# Nanobody replacements at the surface of Protein S100

The target is Protein S100 from Percomorphaceae.

Target sequence: MPELFTAVAILSGCFKKYAGTDGDPNTLSKAELKKLLQTEFEGLLSKGNDNKEVDRFFEALDQDKNGKVDFVEFSTLVITLGMALNDCPK

Starting nanobody binder, numbered sequentially along the chain: QVQLVESGGGLVQAGGSLRLSCGASGTGFVLINVGWYRQASGKQRELVASILYGGRAGYADSVKGRFTISRDNAKNTVYLQMNSLKPEDTAVYYCKALALQGARPEYYWGQGTQVTVSS

Modelled complex:
Amino acid sequence: MPELFTAVAILSGCFKKYAGTDGDPNTLSKAELKKLLQTEFEGLLSKGNDNKEVDRFFEALDQDKNGKVDFVEFSTLVITLGMALNDCPK
Amino acid sequence: QVQLVESGGGLVQAGGSLRLSCGASGTGFVLINVGWYRQASGKQRELVASILYGGRAGYADSVKGRFTISRDNAKNTVYLQMNSLKPEDTAVYYCKALALQGARPEYYWGQGTQVTVSS
């Protein structure tokens, strides 16, 4: 599979893996977002994982303030991390 | 919506040290990446150091071992500790942040702070 199709498939599968744990498979709750960040983005959050940090990410992502993060909103985080990696010195 | 203000610049003798600060104000944002850039008179602006939200940092070769970037996420502040300063470090230093806020990521720049290193 071409690299970009592979990356999209992984992204979609990762979202579904975490969104499906509490009954709504199409959105992330705050608890689901926390588990995703802790597991998939090792080193992004403070060791011991401050709930306040997760609150800040959730607030920044939950654009319509419905208490859930959909795939588009989650993808905004992923794209932003990609932009940051492109800006870093090698 | 996000405003960045640099501080800590000034005049210092070669071999000296300065600590720059970049404070961010606003609500509902996360600074995913913050970089320090510098622009010497007549030259292009260049990246000096950057730091990801989780603390992973990178440096230009010209400053490795002399400069240290750090961040305090609770205060939305990023620091550049500059040691063993040389005249060639003289420049206006800018912070640039990549902010996650609402619908899309955006870049923000501060106004800059002058650093002058005399021989």

All structures and changes in binding here come from computation, not measurement.

## The binder's loops around target T80 and A84

The first candidate is N33H+R56G+G58A+P105G. In the binder, N33 (CDR1) rests on target A84, R56 and G58 (CDR2) graze target L85 and P89, and P105 (CDR3) lies against target T80 and M83. Should the binder carry these replacements, its predicted affinity will hold about steady, so the starting design remains the parent sequence. H33 keeps the A84 contact, while G105 trades packing for a backbone hydrogen bond to T80, perhaps an even exchange.

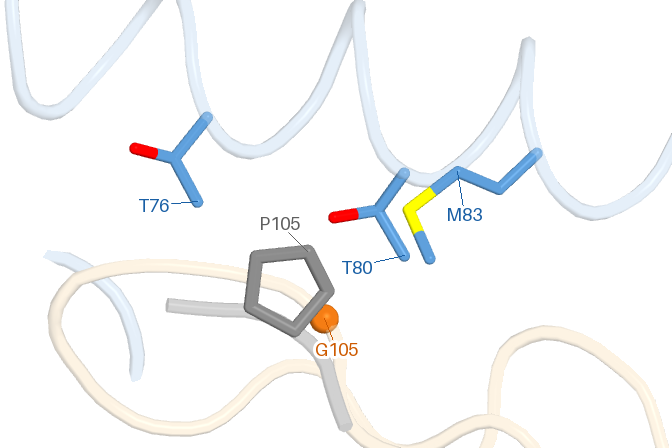
P105G near target T76, T80 and M83, with the old side chain gray, the new one orange and target residues blue. These views use one predicted model apiece and draw its polar contacts as dashes; the text goes by what most predictions agree on, which may be fewer bonds.

G28H+S50I+G54Q+P105H alters P105 again, along with three residues that only brush the target: G28 at E59 and A60, S50 at C88 and P89, and G54 at G43 and L44. After these replacements, the binder likely binds as before. H105 hydrogen-bonds to target T80 and the others gain contacts, but binder I32 and L100 lose target F57 and A60, which may cancel the benefit.

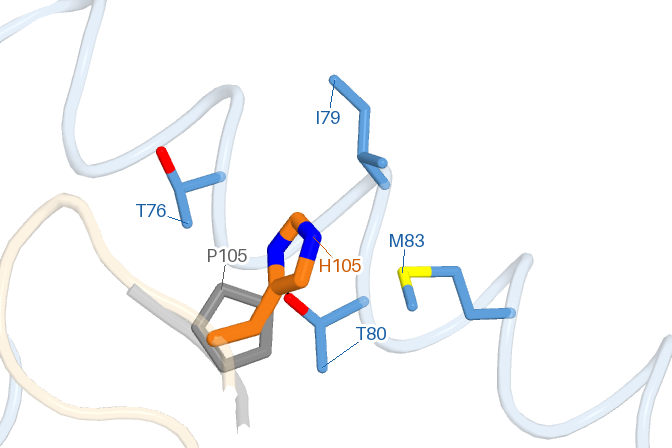
P105H near target T76, I79, T80 and M83.

The N33K+R56G+E106P candidate is built from the parent sequence, where N33 meets target A84, R56 skims target L85 and E106 has no lasting contact. It is predicted to be the weaker binder. K33 forms a salt bridge with target D87, but binder G102 loses its backbone hydrogen bond to target A60. Proline at 106 may distort CDR3.

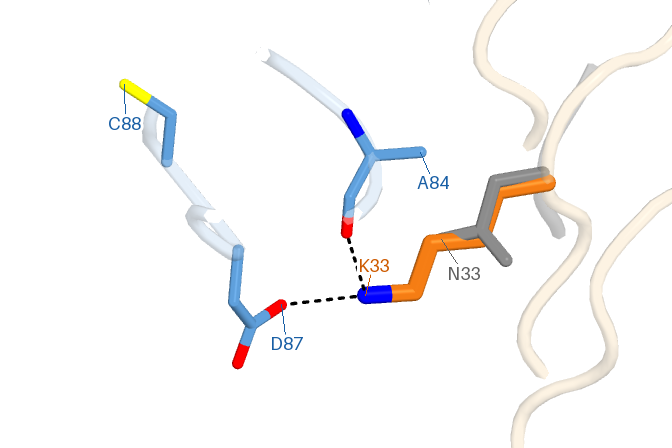
N33K near target A84, D87 and C88.

In I32F+N33H+Q101R, the original I32 sits against target F57, T80 and L81, N33 against A84, and Q101 faintly against A60. This binder is expected to underperform the parent sequence. F32 reaches further, to target L44, L77 and A84, yet binder Y53 loses L44 and binder L100 loses A60 and T76. The larger ring may displace its neighbors.

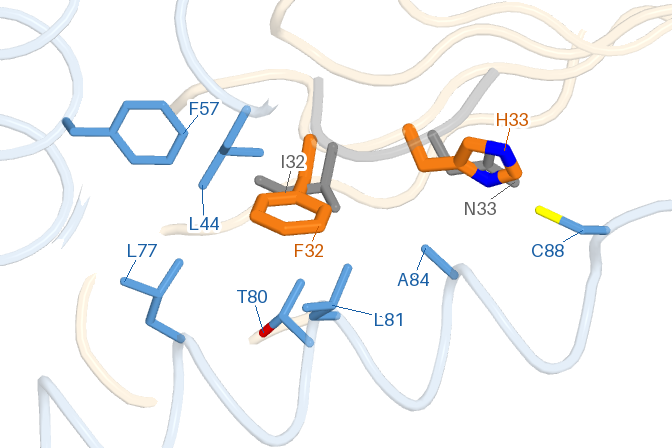
I32F and N33H near target L44, F57, L77, T80, L81 and A84.

## CDR2 and the neighboring loops

The binder is next changed by N33H+L52F+G58D. N33 contacts target A84, while L52 and G58 only just reach A84 and P89. What follows for predicted binding is enhancement, and this becomes the parent sequence. F52 spreads across target L44, L81, A84, L85 and C88, and D58 meets P89. Since H33 also appears in candidates without a gain, the aromatic ring on this hydrophobic patch is a plausible cause, though it is not tested alone.

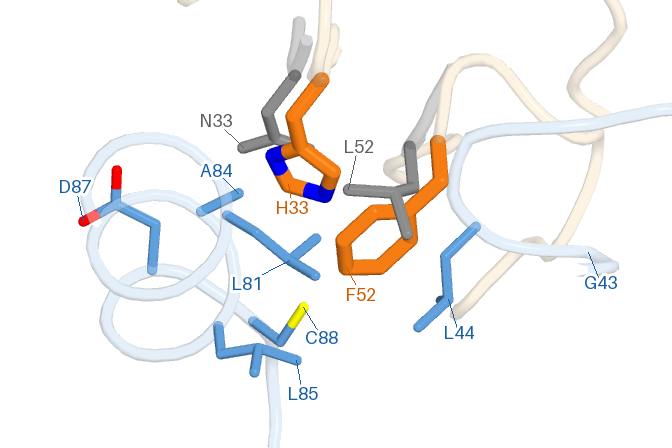
L52F and N33H near target L44, L81, A84, L85 and C88.

Y59F+L100N+A103Q replaces L100, which lies on target L61 and L77, and two peripheral residues, Y59 near target P89 and A103 near Q63 and T76. Should the binder carry them, its computed affinity will stay about level. N100 makes only light contact, but Q103 settles against target Q63 and binder Y53 hydrogen-bonds to target E53, possibly compensating.

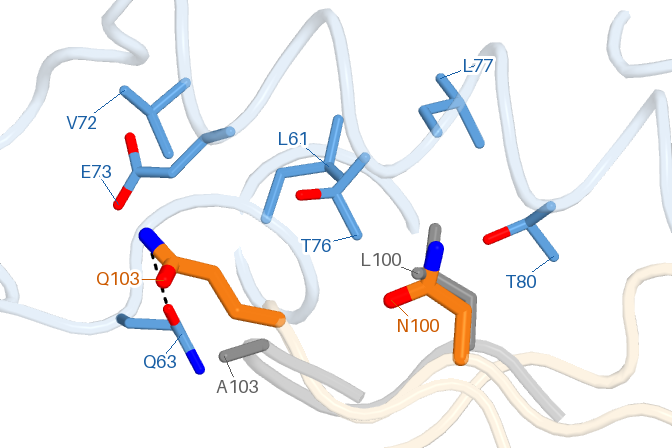
L100N and A103Q near target L61, Q63, T76, L77 and T80.

Y53N+G55R+Y107S removes two tyrosines. Y53 covers target L45, E53 and F57 and hydrogen-bonds to L44 and R56, while Y107 covers target M83 and D87 and hydrogen-bonds to both. G55 bonds to the backbone of target G43. After these replacements, the binder likely binds far more loosely. N53 still makes hydrogen bonds and R55 reaches target K47, but S107 loses steady contact. Small polar groups probably cannot replace the rings' broad surfaces.

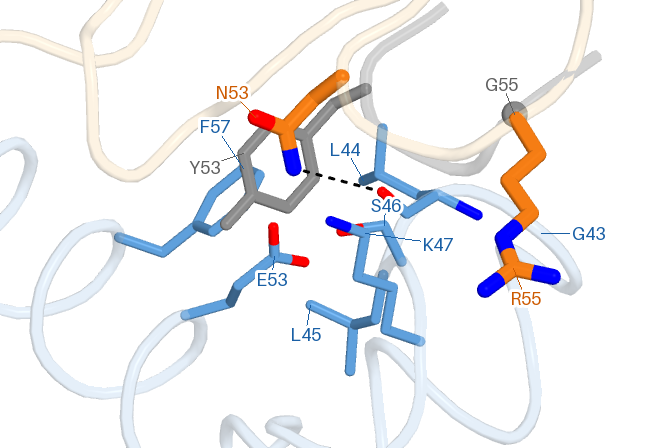
Y53N and G55R near target G43, L44, L45, K47, E53 and F57.

The I32V+Y53G+L100S+P105Q candidate also gives up the Y53 ring. In the parent sequence, I32 touches target L45, F57 and T80, L100 touches L61 and L77, and P105 touches T80 and M83. The candidate is predicted to be much the weaker binder. Q105 preserves its contacts, but V32 retains only T80, G53 only a backbone bond to target L44, and S100 almost nothing. Shrinking these side chains together probably leaves hydrophobic surface uncovered.

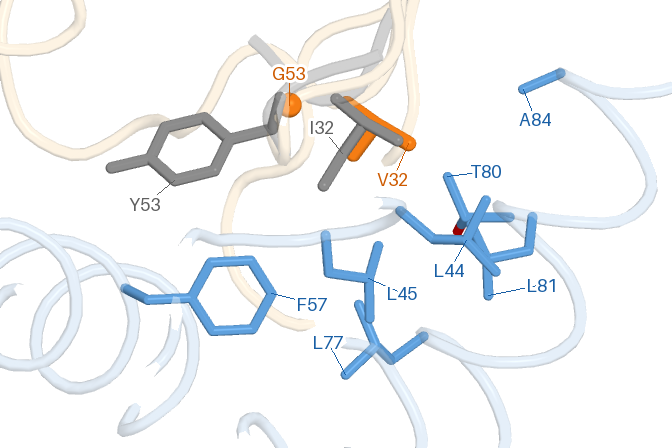
I32V and Y53G near target L44, L45, F57 and T80.

H33V+Y53S+Y59V replaces H33 on target A84, Y53 on L45, E53 and F57, and Y59 at the edge of P89. This binder is expected to fall far short of the parent sequence. V33 and V59 make little or no contact, S53 bonds only to the backbone of target L44, and binder F52 loses L44 and L81. The missing ring at 53 is again the likely cause.

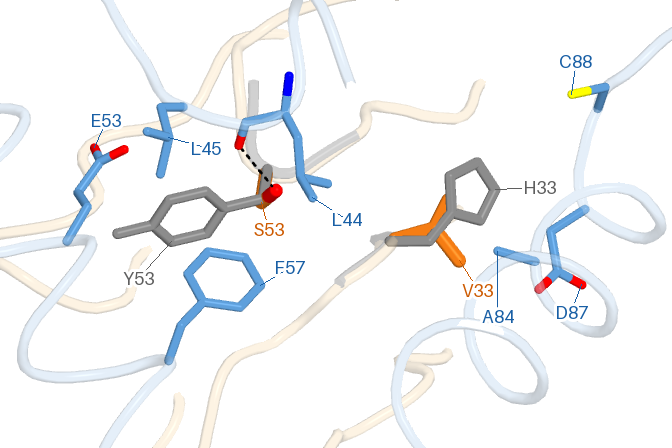
Y53S and H33V near target L44, L45, E53, F57 and A84.

The binder is then changed by F29Y+G54P+Y59F. F29 and Y59 graze target A60 and P89, and G54 shares a backbone hydrogen bond with target L44. The predicted result is impairment. Y29 and F59 contribute little contact, and both P54 and binder Y53 now lack the backbone bond to L44. Proline has no amide hydrogen to donate and may also bend this turn unfavorably.

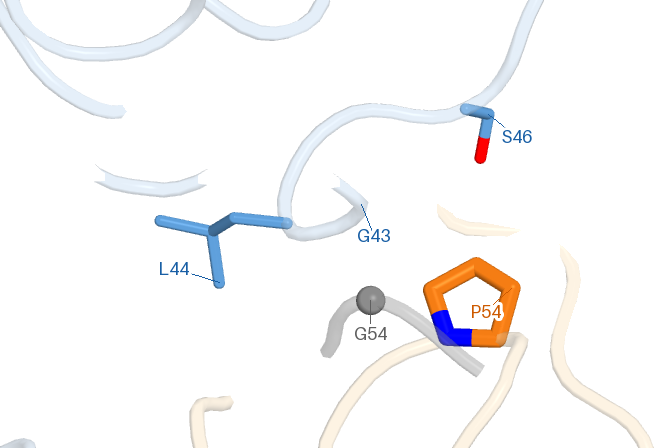
G54P near target G43, L44 and S46, with the old binder laid onto the new pose.

## CDR2 and CDR3 from target L44 to P89

In R56V+D58Y+P105Y, the outgoing R56 contacts target L44 and the G43 backbone, D58 contacts P89, and P105 contacts T80 and M83. Should the binder carry these replacements, its predicted affinity will rise, making this the new parent sequence. V56 keeps the backbone bond and lies against G43 and L44, Y58 meets target C88, and Y105 covers T80 and M83. Binder Y53 also hydrogen-bonds to target E53. Added nonpolar surface may help, but no single replacement can be credited.

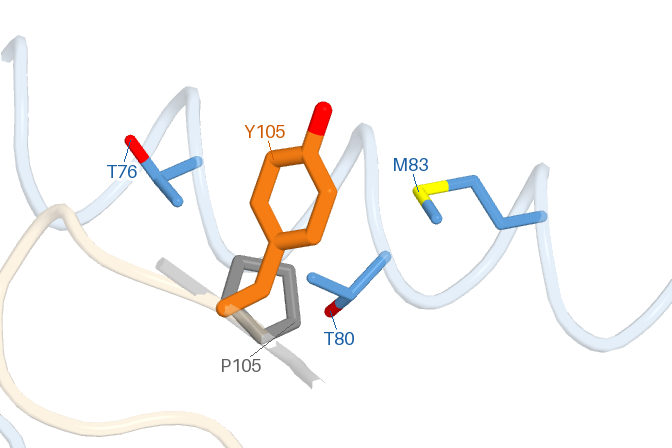
P105Y near target T76, T80 and M83.

Y58F+Y105F+Y107W exchanges three tyrosines: Y58 on target C88, Y105 on T80 and M83, and Y107, which rests on M83 and hydrogen-bonds to D87. After these replacements, the binder likely binds far more loosely. All three rings remain in contact, but W107 lacks the D87 bond, which binder Y37 makes instead. A tyrosine hydroxyl at 107 may matter, although the contacts do not fully explain so large a drop.

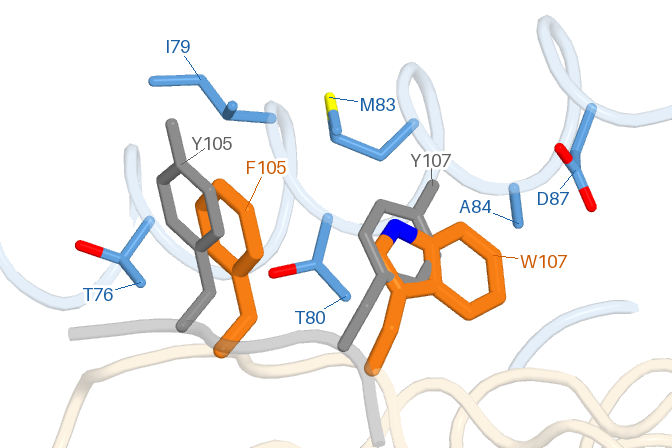
Y105F and Y107W near target I79, T80, M83, A84 and D87.

The G54Y+V56R+G102R+Y105P candidate restores the starting residues at 56 and 105. In the parent sequence, G54, V56 and G102 make backbone hydrogen bonds to target L44, G43 and A60, respectively, and Y105 covers T80 and M83. The candidate is predicted to be the stronger binder and becomes the parent sequence. R102 keeps its bond, P105 keeps its contacts, and R56 only skims target L85. Y54 and binder Y53 both lie against L44, so aromatic packing may outweigh the backbone bonds lost at 54 and 56.

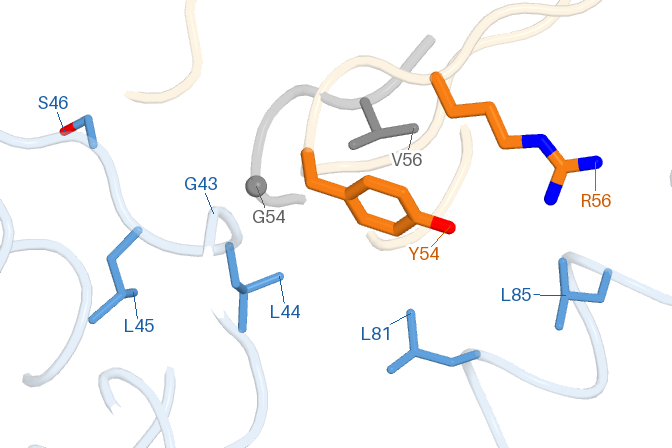
G54Y and V56R near target G43, L44 and L85.

## CDR3 at target L61 and L77

G28Y+Y58K+L100I replaces G28, just within reach of target E59 and A60, Y58 on P89, and L100 on L61, T76 and L77. This binder is expected to underperform the parent sequence. Y28 gains target E59 and K65, I100 adds A60 and T80, and K58 meets C88. These contacts do not explain the decline, though lysine may suit that nonpolar edge less well than tyrosine.

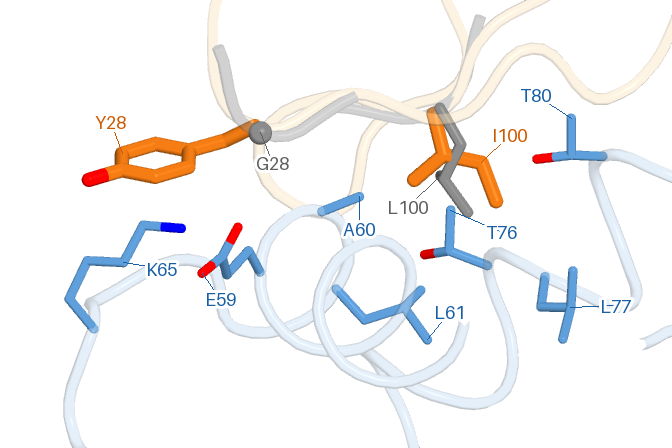
L100I and G28Y near target E59, A60, L61, K65, T76, L77 and T80.

The binder is changed by Y54A+L100N+Q101I+A103Y. Y54 lies on target L44, L100 on L61, T76 and L77, Q101 lightly on A60, and A103 on L61 and E73, with a backbone bond to A60. What follows for predicted binding is impairment. A54 bonds to the L44 backbone, N100 trades packing for a hydrogen bond to target T80, and Y103 reaches V69 and T76 but loses the A60 bond. N100 was tolerated earlier, so the changes at 54 and 103 may share responsibility.

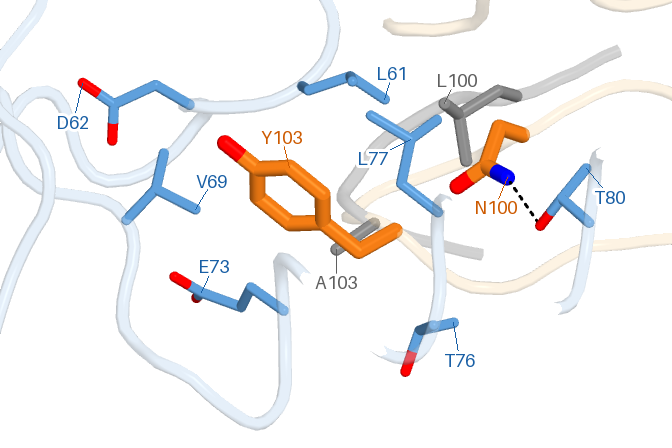
A103Y and L100N near target L61, V69, E73, T76, L77 and T80.

F52Y+Y53L+L100M replaces F52 on target A84, L85 and C88, L100 on L61, T76 and L77, and Y53, which covers L44 and F57 and hydrogen-bonds to E53. Should the binder carry them, its predicted affinity will fall sharply. M100 broadens its contacts, but Y52 loses C88, and L53 keeps hydrophobic contact without the E53 bond. Hydrophobicity alone seems insufficient at 53.

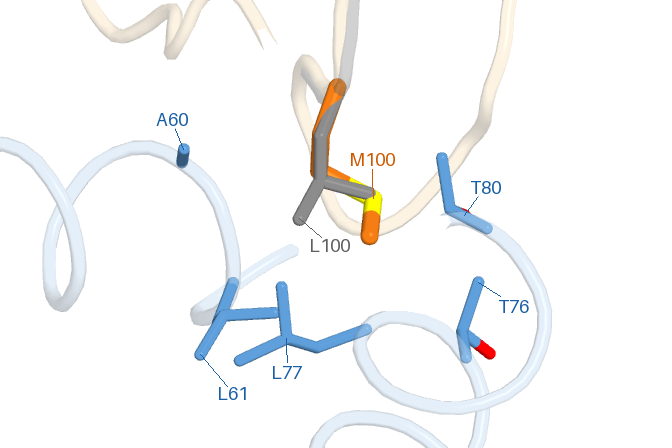
L100M near target A60, L61, T76, L77 and T80.

## What the target favors

The best design overall comes from the G54Y+V56R+G102R+Y105P candidate. It differs from the start by N33H+L52F+G54Y+G58Y+G102R and is predicted to bind far better, with a confidently modelled interface.

Final sequence: QVQLVESGGGLVQAGGSLRLSCGASGTGFVLIHVGWYRQASGKQRELVASIFYYGRAYYADSVKGRFTISRDNAKNTVYLQMNSLKPEDTAVYYCKALALQRARPEYYWGQGTQVTVSS

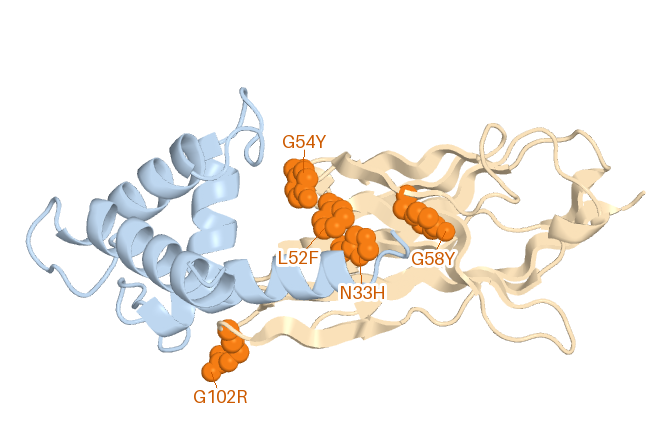
The final complex, with the target pale blue, the binder pale orange and side chains that differ from the start as orange spheres.

The predictions favor aromatic side chains in the binder's CDR2: F52 over target A84, L85 and C88, Y53 over L44 and F57 with a hydrogen bond to E53, Y54 on L44, and Y58 near P89. They also favor binder Y107 against target M83 and D87, and a medium-sized hydrophobic I32 against T80 and L81. In CDR3, L98 and L100 cover nonpolar helix surface, while the backbone at 102 and 103 bonds to target A60. Binder positions 56 and 105 accept varied side chains.

Although no replacement is tested alone, the clearest thing to avoid is losing binder Y53 or Y107, since every such candidate is predicted to bind far worse. Resizing I32, placing lysine at 33 or 58, and introducing proline at 54 or 106 also accompany weaker predicted binding.